Scientist: Which surface does this minibinder cover? The target is a nucleotidyltransferase domain-containing protein from Nitrospira sp.

Target sequence: MKDEKLESAVTYLKQTVPGLLVVYRFGSEAQGTATPGSDIDLAVLAQNRLAPNTLVELQQRLATMLHRDVDLIDLRAISTVMQMQVLSTDDCLFSGDDRAREWFEMVVYASYARLNEERSGILDDVRTRGSVYAG

Starting binder, 83 residues: MSKKLKKLAELFADAVEKLEKAKSEKEAKKVVKKFFDEVKKAKVTASQFEMLKEGLLEIIKNIGNETGFKFFDDVYDFVEKID

Colleague: A mostly helical face, where the target's hydrophobic W103, M106, Y109 and A110 lie between R99 and E102 at one end and R114 and E117 at the other. Binder helices 1 and 3 cover it. All structures and binding effects here are computed predictions, not measurements.

Scientist: True or false: A9L/F12L/A13G hardly changes binding.

Colleague: False; predicted binding deteriorates sharply. In helix 1, A9 touches target M106 and Y109, F12 touches W103 and M106, and A13 touches A110 and R114. The variant has no reliable pose, and no single mutation can be blamed. The start remains the parent, our best design so far.

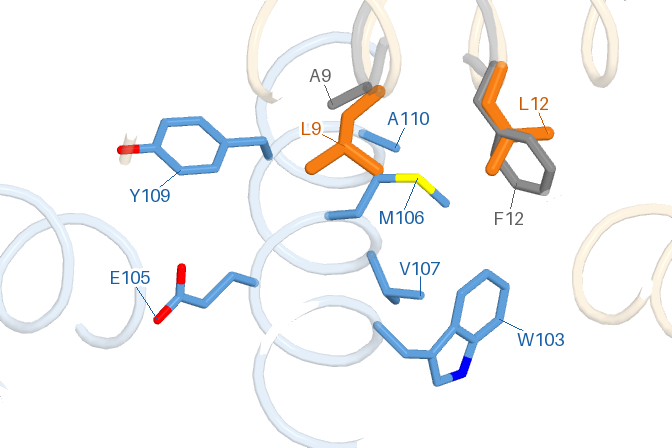
A9L/F12L overlaid on the parent's pose, with old side chains gray, new ones orange and target residues, including W103, M106 and Y109, blue. The close-ups each come from a single predicted structure, whose polar contacts are dashed; the text goes by what most predictions agree on, which may be fewer bonds.

Scientist: What would you expect V16I/M51L to do?

Colleague: Probably weaken binding, so the parent stays. Binder V16 grazes target R114, while M51, in helix 3, rests against R99, E102 and W103. Both replacements remain hydrophobic, which suggests a problem of shape, but there is no dependable pose to check.

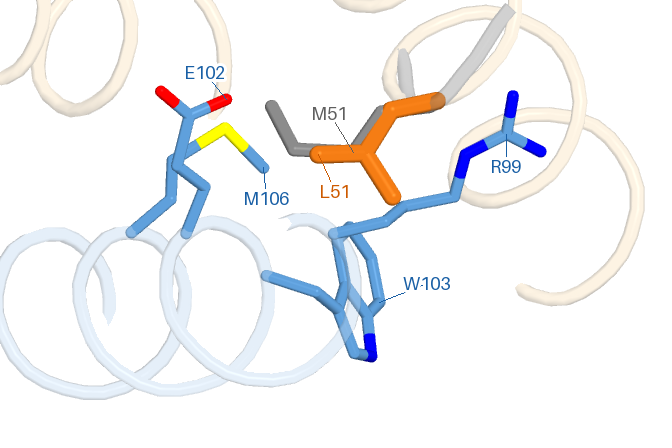
M51L overlaid on the parent's pose, near target R99, E102 and W103.

Scientist: What's L5H/A9F likely to do to binding?

Colleague: Likely diminish it greatly. Binder L5 lies against target E102 and M106, a helical turn from A9. Histidine is more polar and phenylalanine much bulkier, so either could disturb the fit around M106. The variant cannot be placed confidently and is dropped.

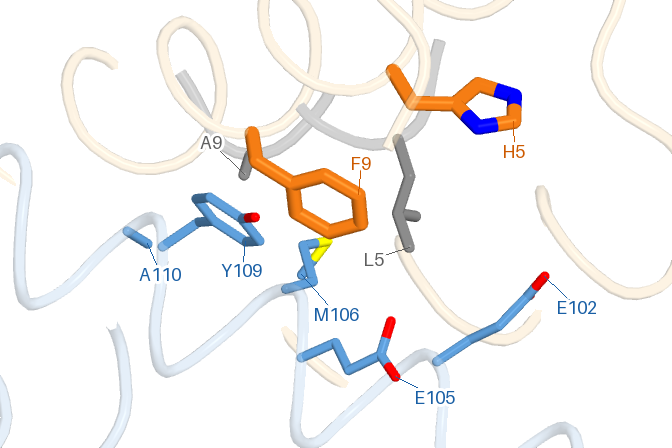
L5H/A9F overlaid on the parent's pose, near target E102, M106 and Y109.

Scientist: True or false: F12I/M51F makes little difference.

Colleague: False; modelled binding is far worse, and the parent stays. Both original side chains touch target W103. Reshaping them together may spoil that fit despite keeping it hydrophobic, though the new pose is uncertain.

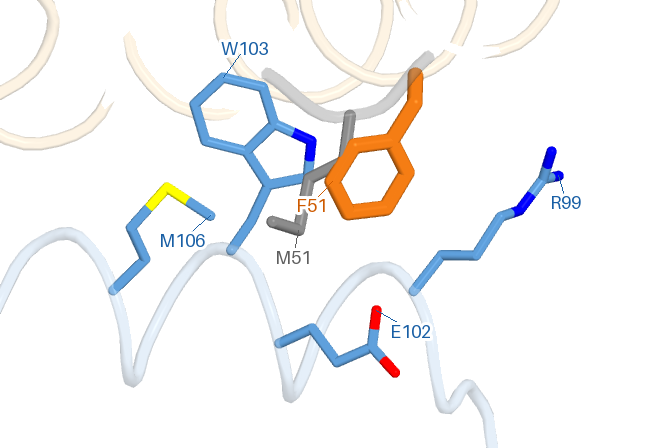
M51F beside target R99, E102, W103 and M106.

Scientist: What effect, if any, would you expect from A9Q/F12Y/Q48G?

Colleague: Probably much weaker binding, with no trustworthy pose, so it is discarded. Binder positions 9 and 12 bring polar groups to the patch around target M106, where burying them could be costly. Q48 only brushes target E102, but glycine might loosen helix 3.

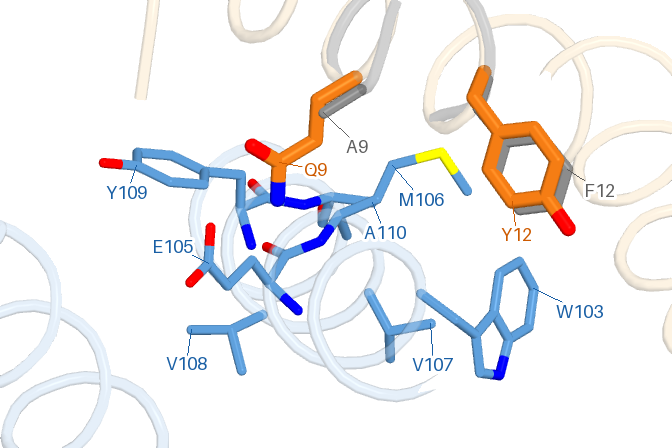
A9Q/F12Y overlaid on the parent's pose, near target W103, M106 and Y109.

Scientist: What's A9G/E17D likely to do?

Colleague: Likely enhance binding; this becomes the parent. Binder G9 only skims target M106, Y109 and A110, while L5 gains contact with target E105. Shortening binder residue 17 withdraws a negative charge from target E117. Less crowding or less repulsion could explain the gain.

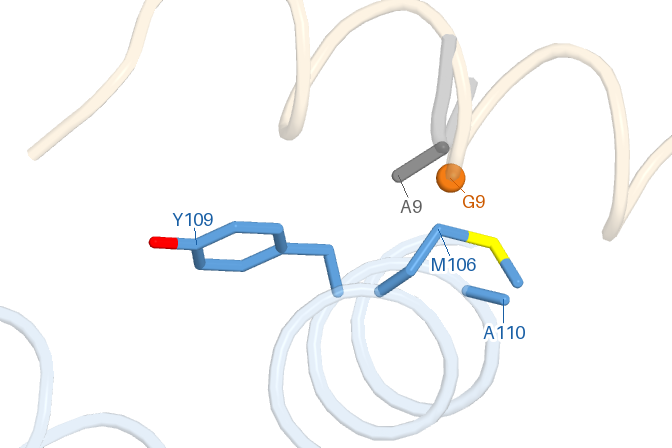
A9G beside target M106, Y109 and A110.

Scientist: True or false: M1F leaves binding much like the parent's.

Colleague: False; predicted binding deteriorates, so methionine stays. In the binder's opening loop, M1 touches target Y109 and makes a backbone hydrogen bond with D90. Phenylalanine instead meets target M84 and S88, apparently a poor exchange.

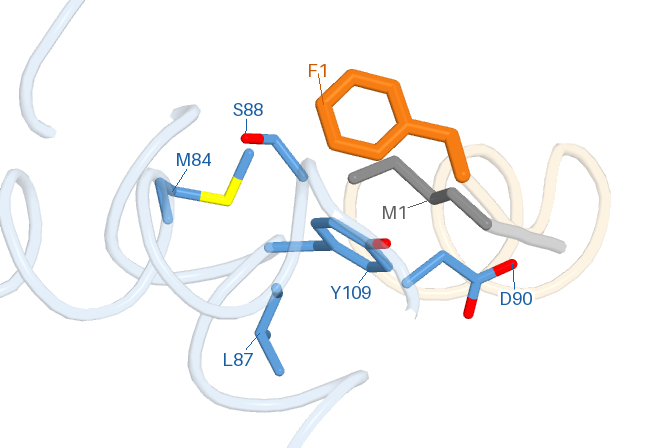
M1F among target M84, S88, D90 and Y109.

Scientist: How would you expect A13G/V16I/E80K to affect binding?

Colleague: Probably strengthen it, and all three carry forward. Binder G13 touches target A110 and R114 more lightly than alanine, residue 16 still grazes R114, and residue 80, in helix 4, has no steady target contact either way. Binder D17 gains packing and a salt bridge with R114. Losing the methyl group at 13 may allow that, but no variant isolates it.

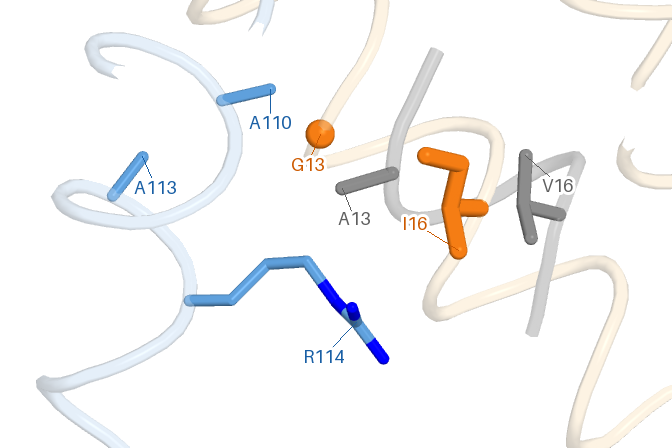
A13G/V16I beside target A110, A113 and R114.

Scientist: What's the likely effect of L5K/L8F/F12V?

Colleague: Likely a large loss of binding, so the parent stays. Binder L5 and L8 both touch target M106, while F12 meets W103 and A110. Adding charge, adding bulk and shrinking a side chain could each disrupt this hydrophobic cluster; no reliable pose distinguishes them.

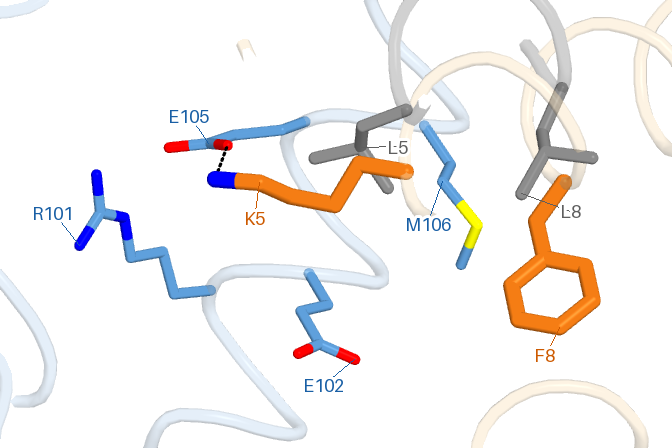
L5K/L8F beside target E102, E105 and M106.

Scientist: True or false: M51L alone changes binding very little.

Colleague: False; predicted binding improves, giving a new parent. Methionine touches target E102, W103 and M106, whereas leucine settles against R99 and M106. The binder now carries V16I and M51L, the pair that hurt the starting design. Perhaps the intervening mutations seat it differently, so that branched leucine fits.

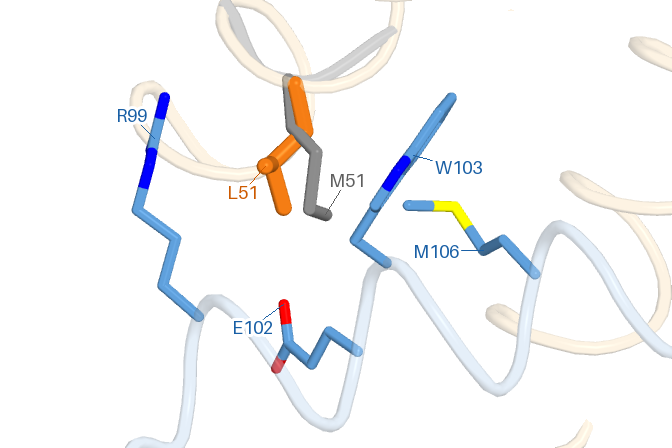
M51L near target R99, W103 and M106, with the old binder overlaid on the new pose.

Scientist: What would you expect from I16T?

Colleague: Probably weaker binding, so isoleucine stays. Threonine makes fuller contact with target R114, so the contacts don't explain the loss. Its greater polarity and lower helix propensity might unsettle helix 1.

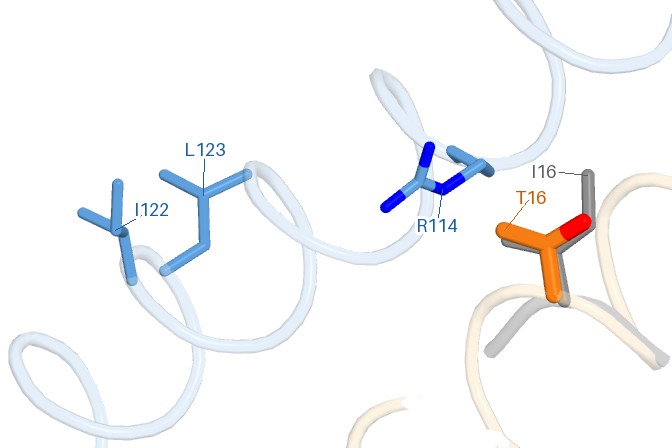
I16T beside target R114, I122 and L123.

Scientist: What's E50K likely to do?

Colleague: Likely diminish binding, and it is dropped. In helix 3, E50 only just reaches target R99. Lysine puts a positive charge near that arginine, suggesting that repulsion matters even at the rim.

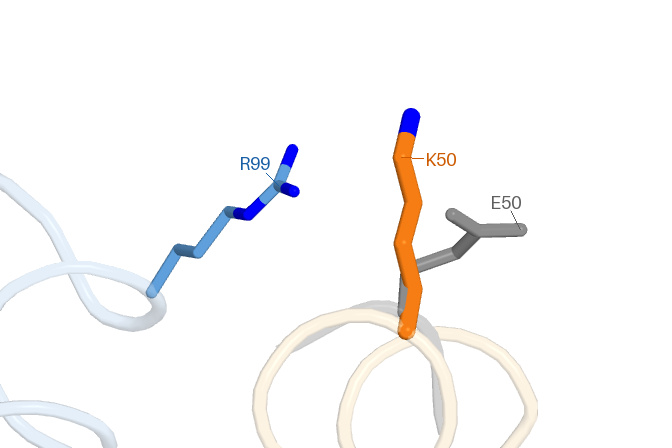
E50K beside target R99.

Scientist: True or false: F12L/F69Y barely alters binding.

Colleague: True, as predicted, and the parent stays. Binder L12 keeps the contact with target W103 and adds A110, while L51 gains target E102. Loop residue 69 has no steady target contact before or after. An aromatic ring at 12 appears dispensable in this background.

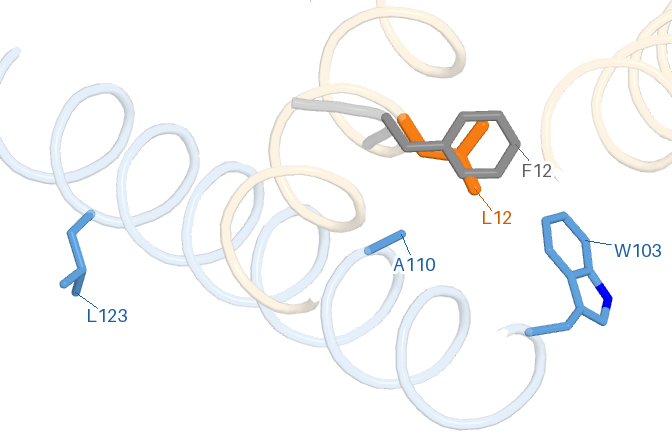
F12L beside target W103, A110 and L123.

Scientist: What, if anything, should V44A/F78L do to binding?

Colleague: Probably strengthen it; this variant becomes the parent. Neither binder position, 44 in a loop or 78 in helix 4, steadily touches the target in either design. Binder Q48 does gain a hydrogen bond to target E102, so the smaller side chains may act indirectly, by adjusting how the helices sit.

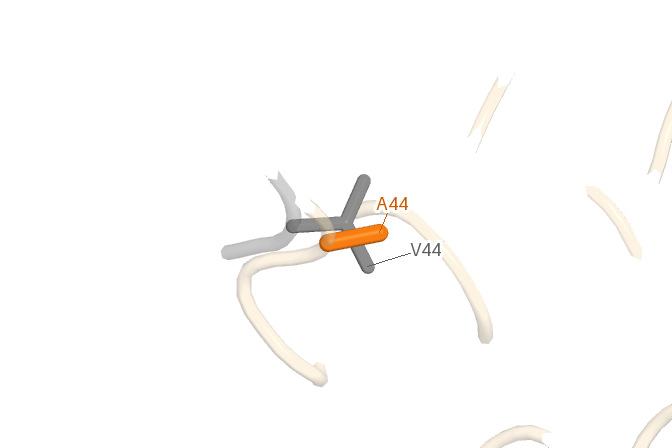
V44A, with no target residue close enough to draw.

Scientist: What's D17N likely to do?

Colleague: Likely nothing much, so aspartate stays. D17 forms a salt bridge with target R114 but sits near negative E117. Asparagine hydrogen-bonds to both, and binder I16 gains fuller contact with R114. Those gains and the relief of repulsion plausibly offset the lost bridge.

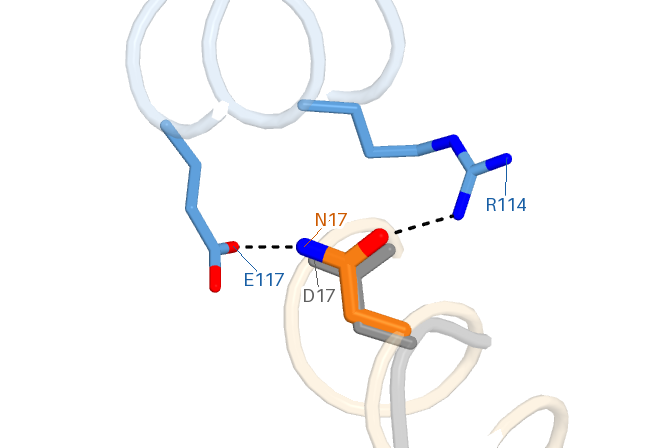
D17N beside target R114 and E117.

Scientist: True or false: L5D has little effect on binding.

Colleague: False; computed binding falls steeply, with no convincing pose, and leucine stays. L5 nestles among target E102, E105, M106 and Y109. Aspartate offers less hydrophobic surface and would put a negative charge beside two glutamates, probably a double penalty.

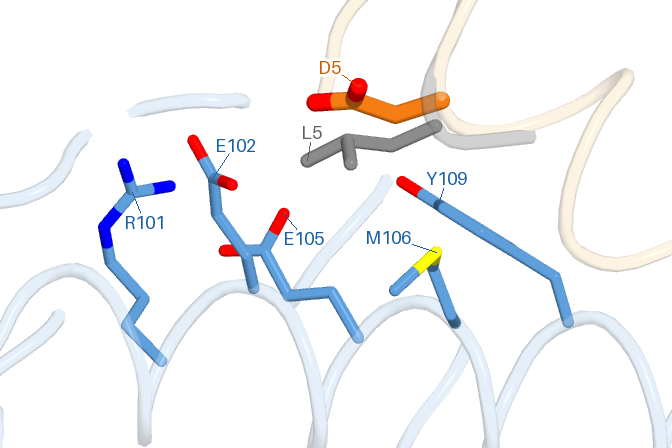
L5D overlaid on the parent's pose, near target E102, E105, M106 and Y109.

Scientist: What would you expect of L5Q/S47A/L51D?

Colleague: Probably much weaker binding, so none is kept. Binder Q5 touches target E102 and hydrogen-bonds to its backbone, but loses E105, M106 and Y109. Binder A47 meets target R99 more fully than serine does. Binder D51 keeps target W103, loses M106 and forms a salt bridge with R99, while binder E54 loses its own. The new polar bonds seem unable to repay the lost hydrophobic contact.

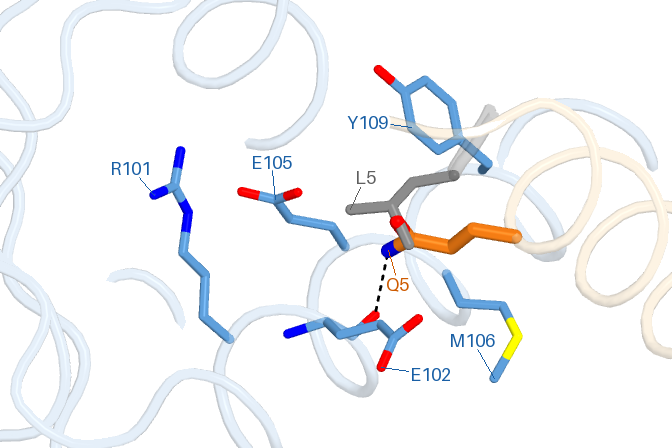
L5Q beside target E102, E105, M106 and Y109.

Scientist: What's E20D/L52K likely to do?

Colleague: Likely diminish binding severely, leaving the parent in place. Binder E20 forms a salt bridge with target R114, and L52 rests on M106. Aspartate may fall short of the arginine, and lysine may bury a charge, but the pose is too uncertain to tell.

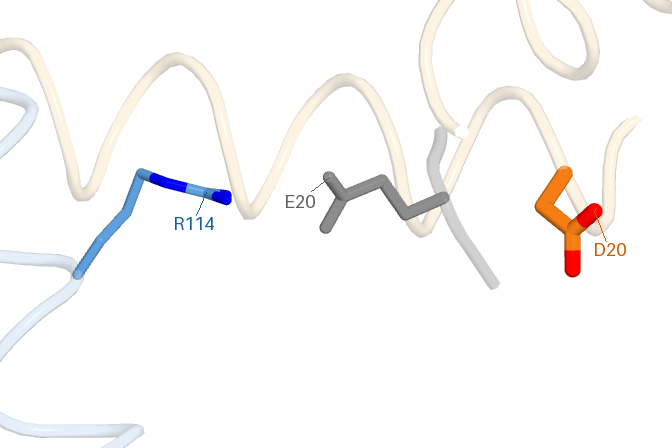
E20D overlaid on the parent's pose, near target R114.

Scientist: Which design is best overall?

Colleague: The one carrying A9G/A13G/V16I/E17D/V44A/M51L/F78L/E80K. Its predicted binding is far better than the start's, with a confidently modelled interface.

Final sequence: MSKKLKKLGELFGDAIDKLEKAKSEKEAKKVVKKFFDEVKKAKATASQFELLKEGLLEIIKNIGNETGFKFFDDVYDLVKKID

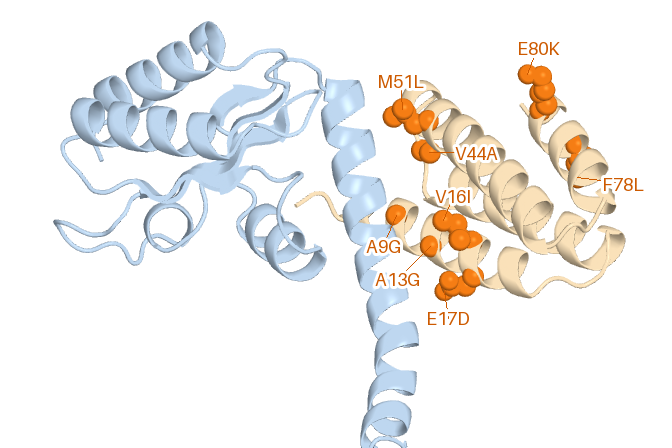
The final complex, with the target pale blue, the binder pale orange and side chains that differ from the start as orange spheres.

Scientist: So what does this target want from a binder?

Colleague: The predictions favor hydrophobic side chains over target W103, M106 and Y109: leucines at binder positions 5, 8, 51 and 52, phenylalanine or possibly leucine at 12, and methionine at 1. Isoleucine is preferred to threonine at 16. Glycines at 9 and 13 appear to suit the surface near target A110, though each arrives with other mutations.

Around that center, they favor binder D17 and E20 pairing with target R114, E54 with R99, and Q48 with E102; asparagine serves about equally at 17. They argue against aspartate at 5, lysine at 50 and phenylalanine at 1. Less directly, from combined mutations, they discourage bulk at 9 and polar or charged replacements for the leucines over target M106.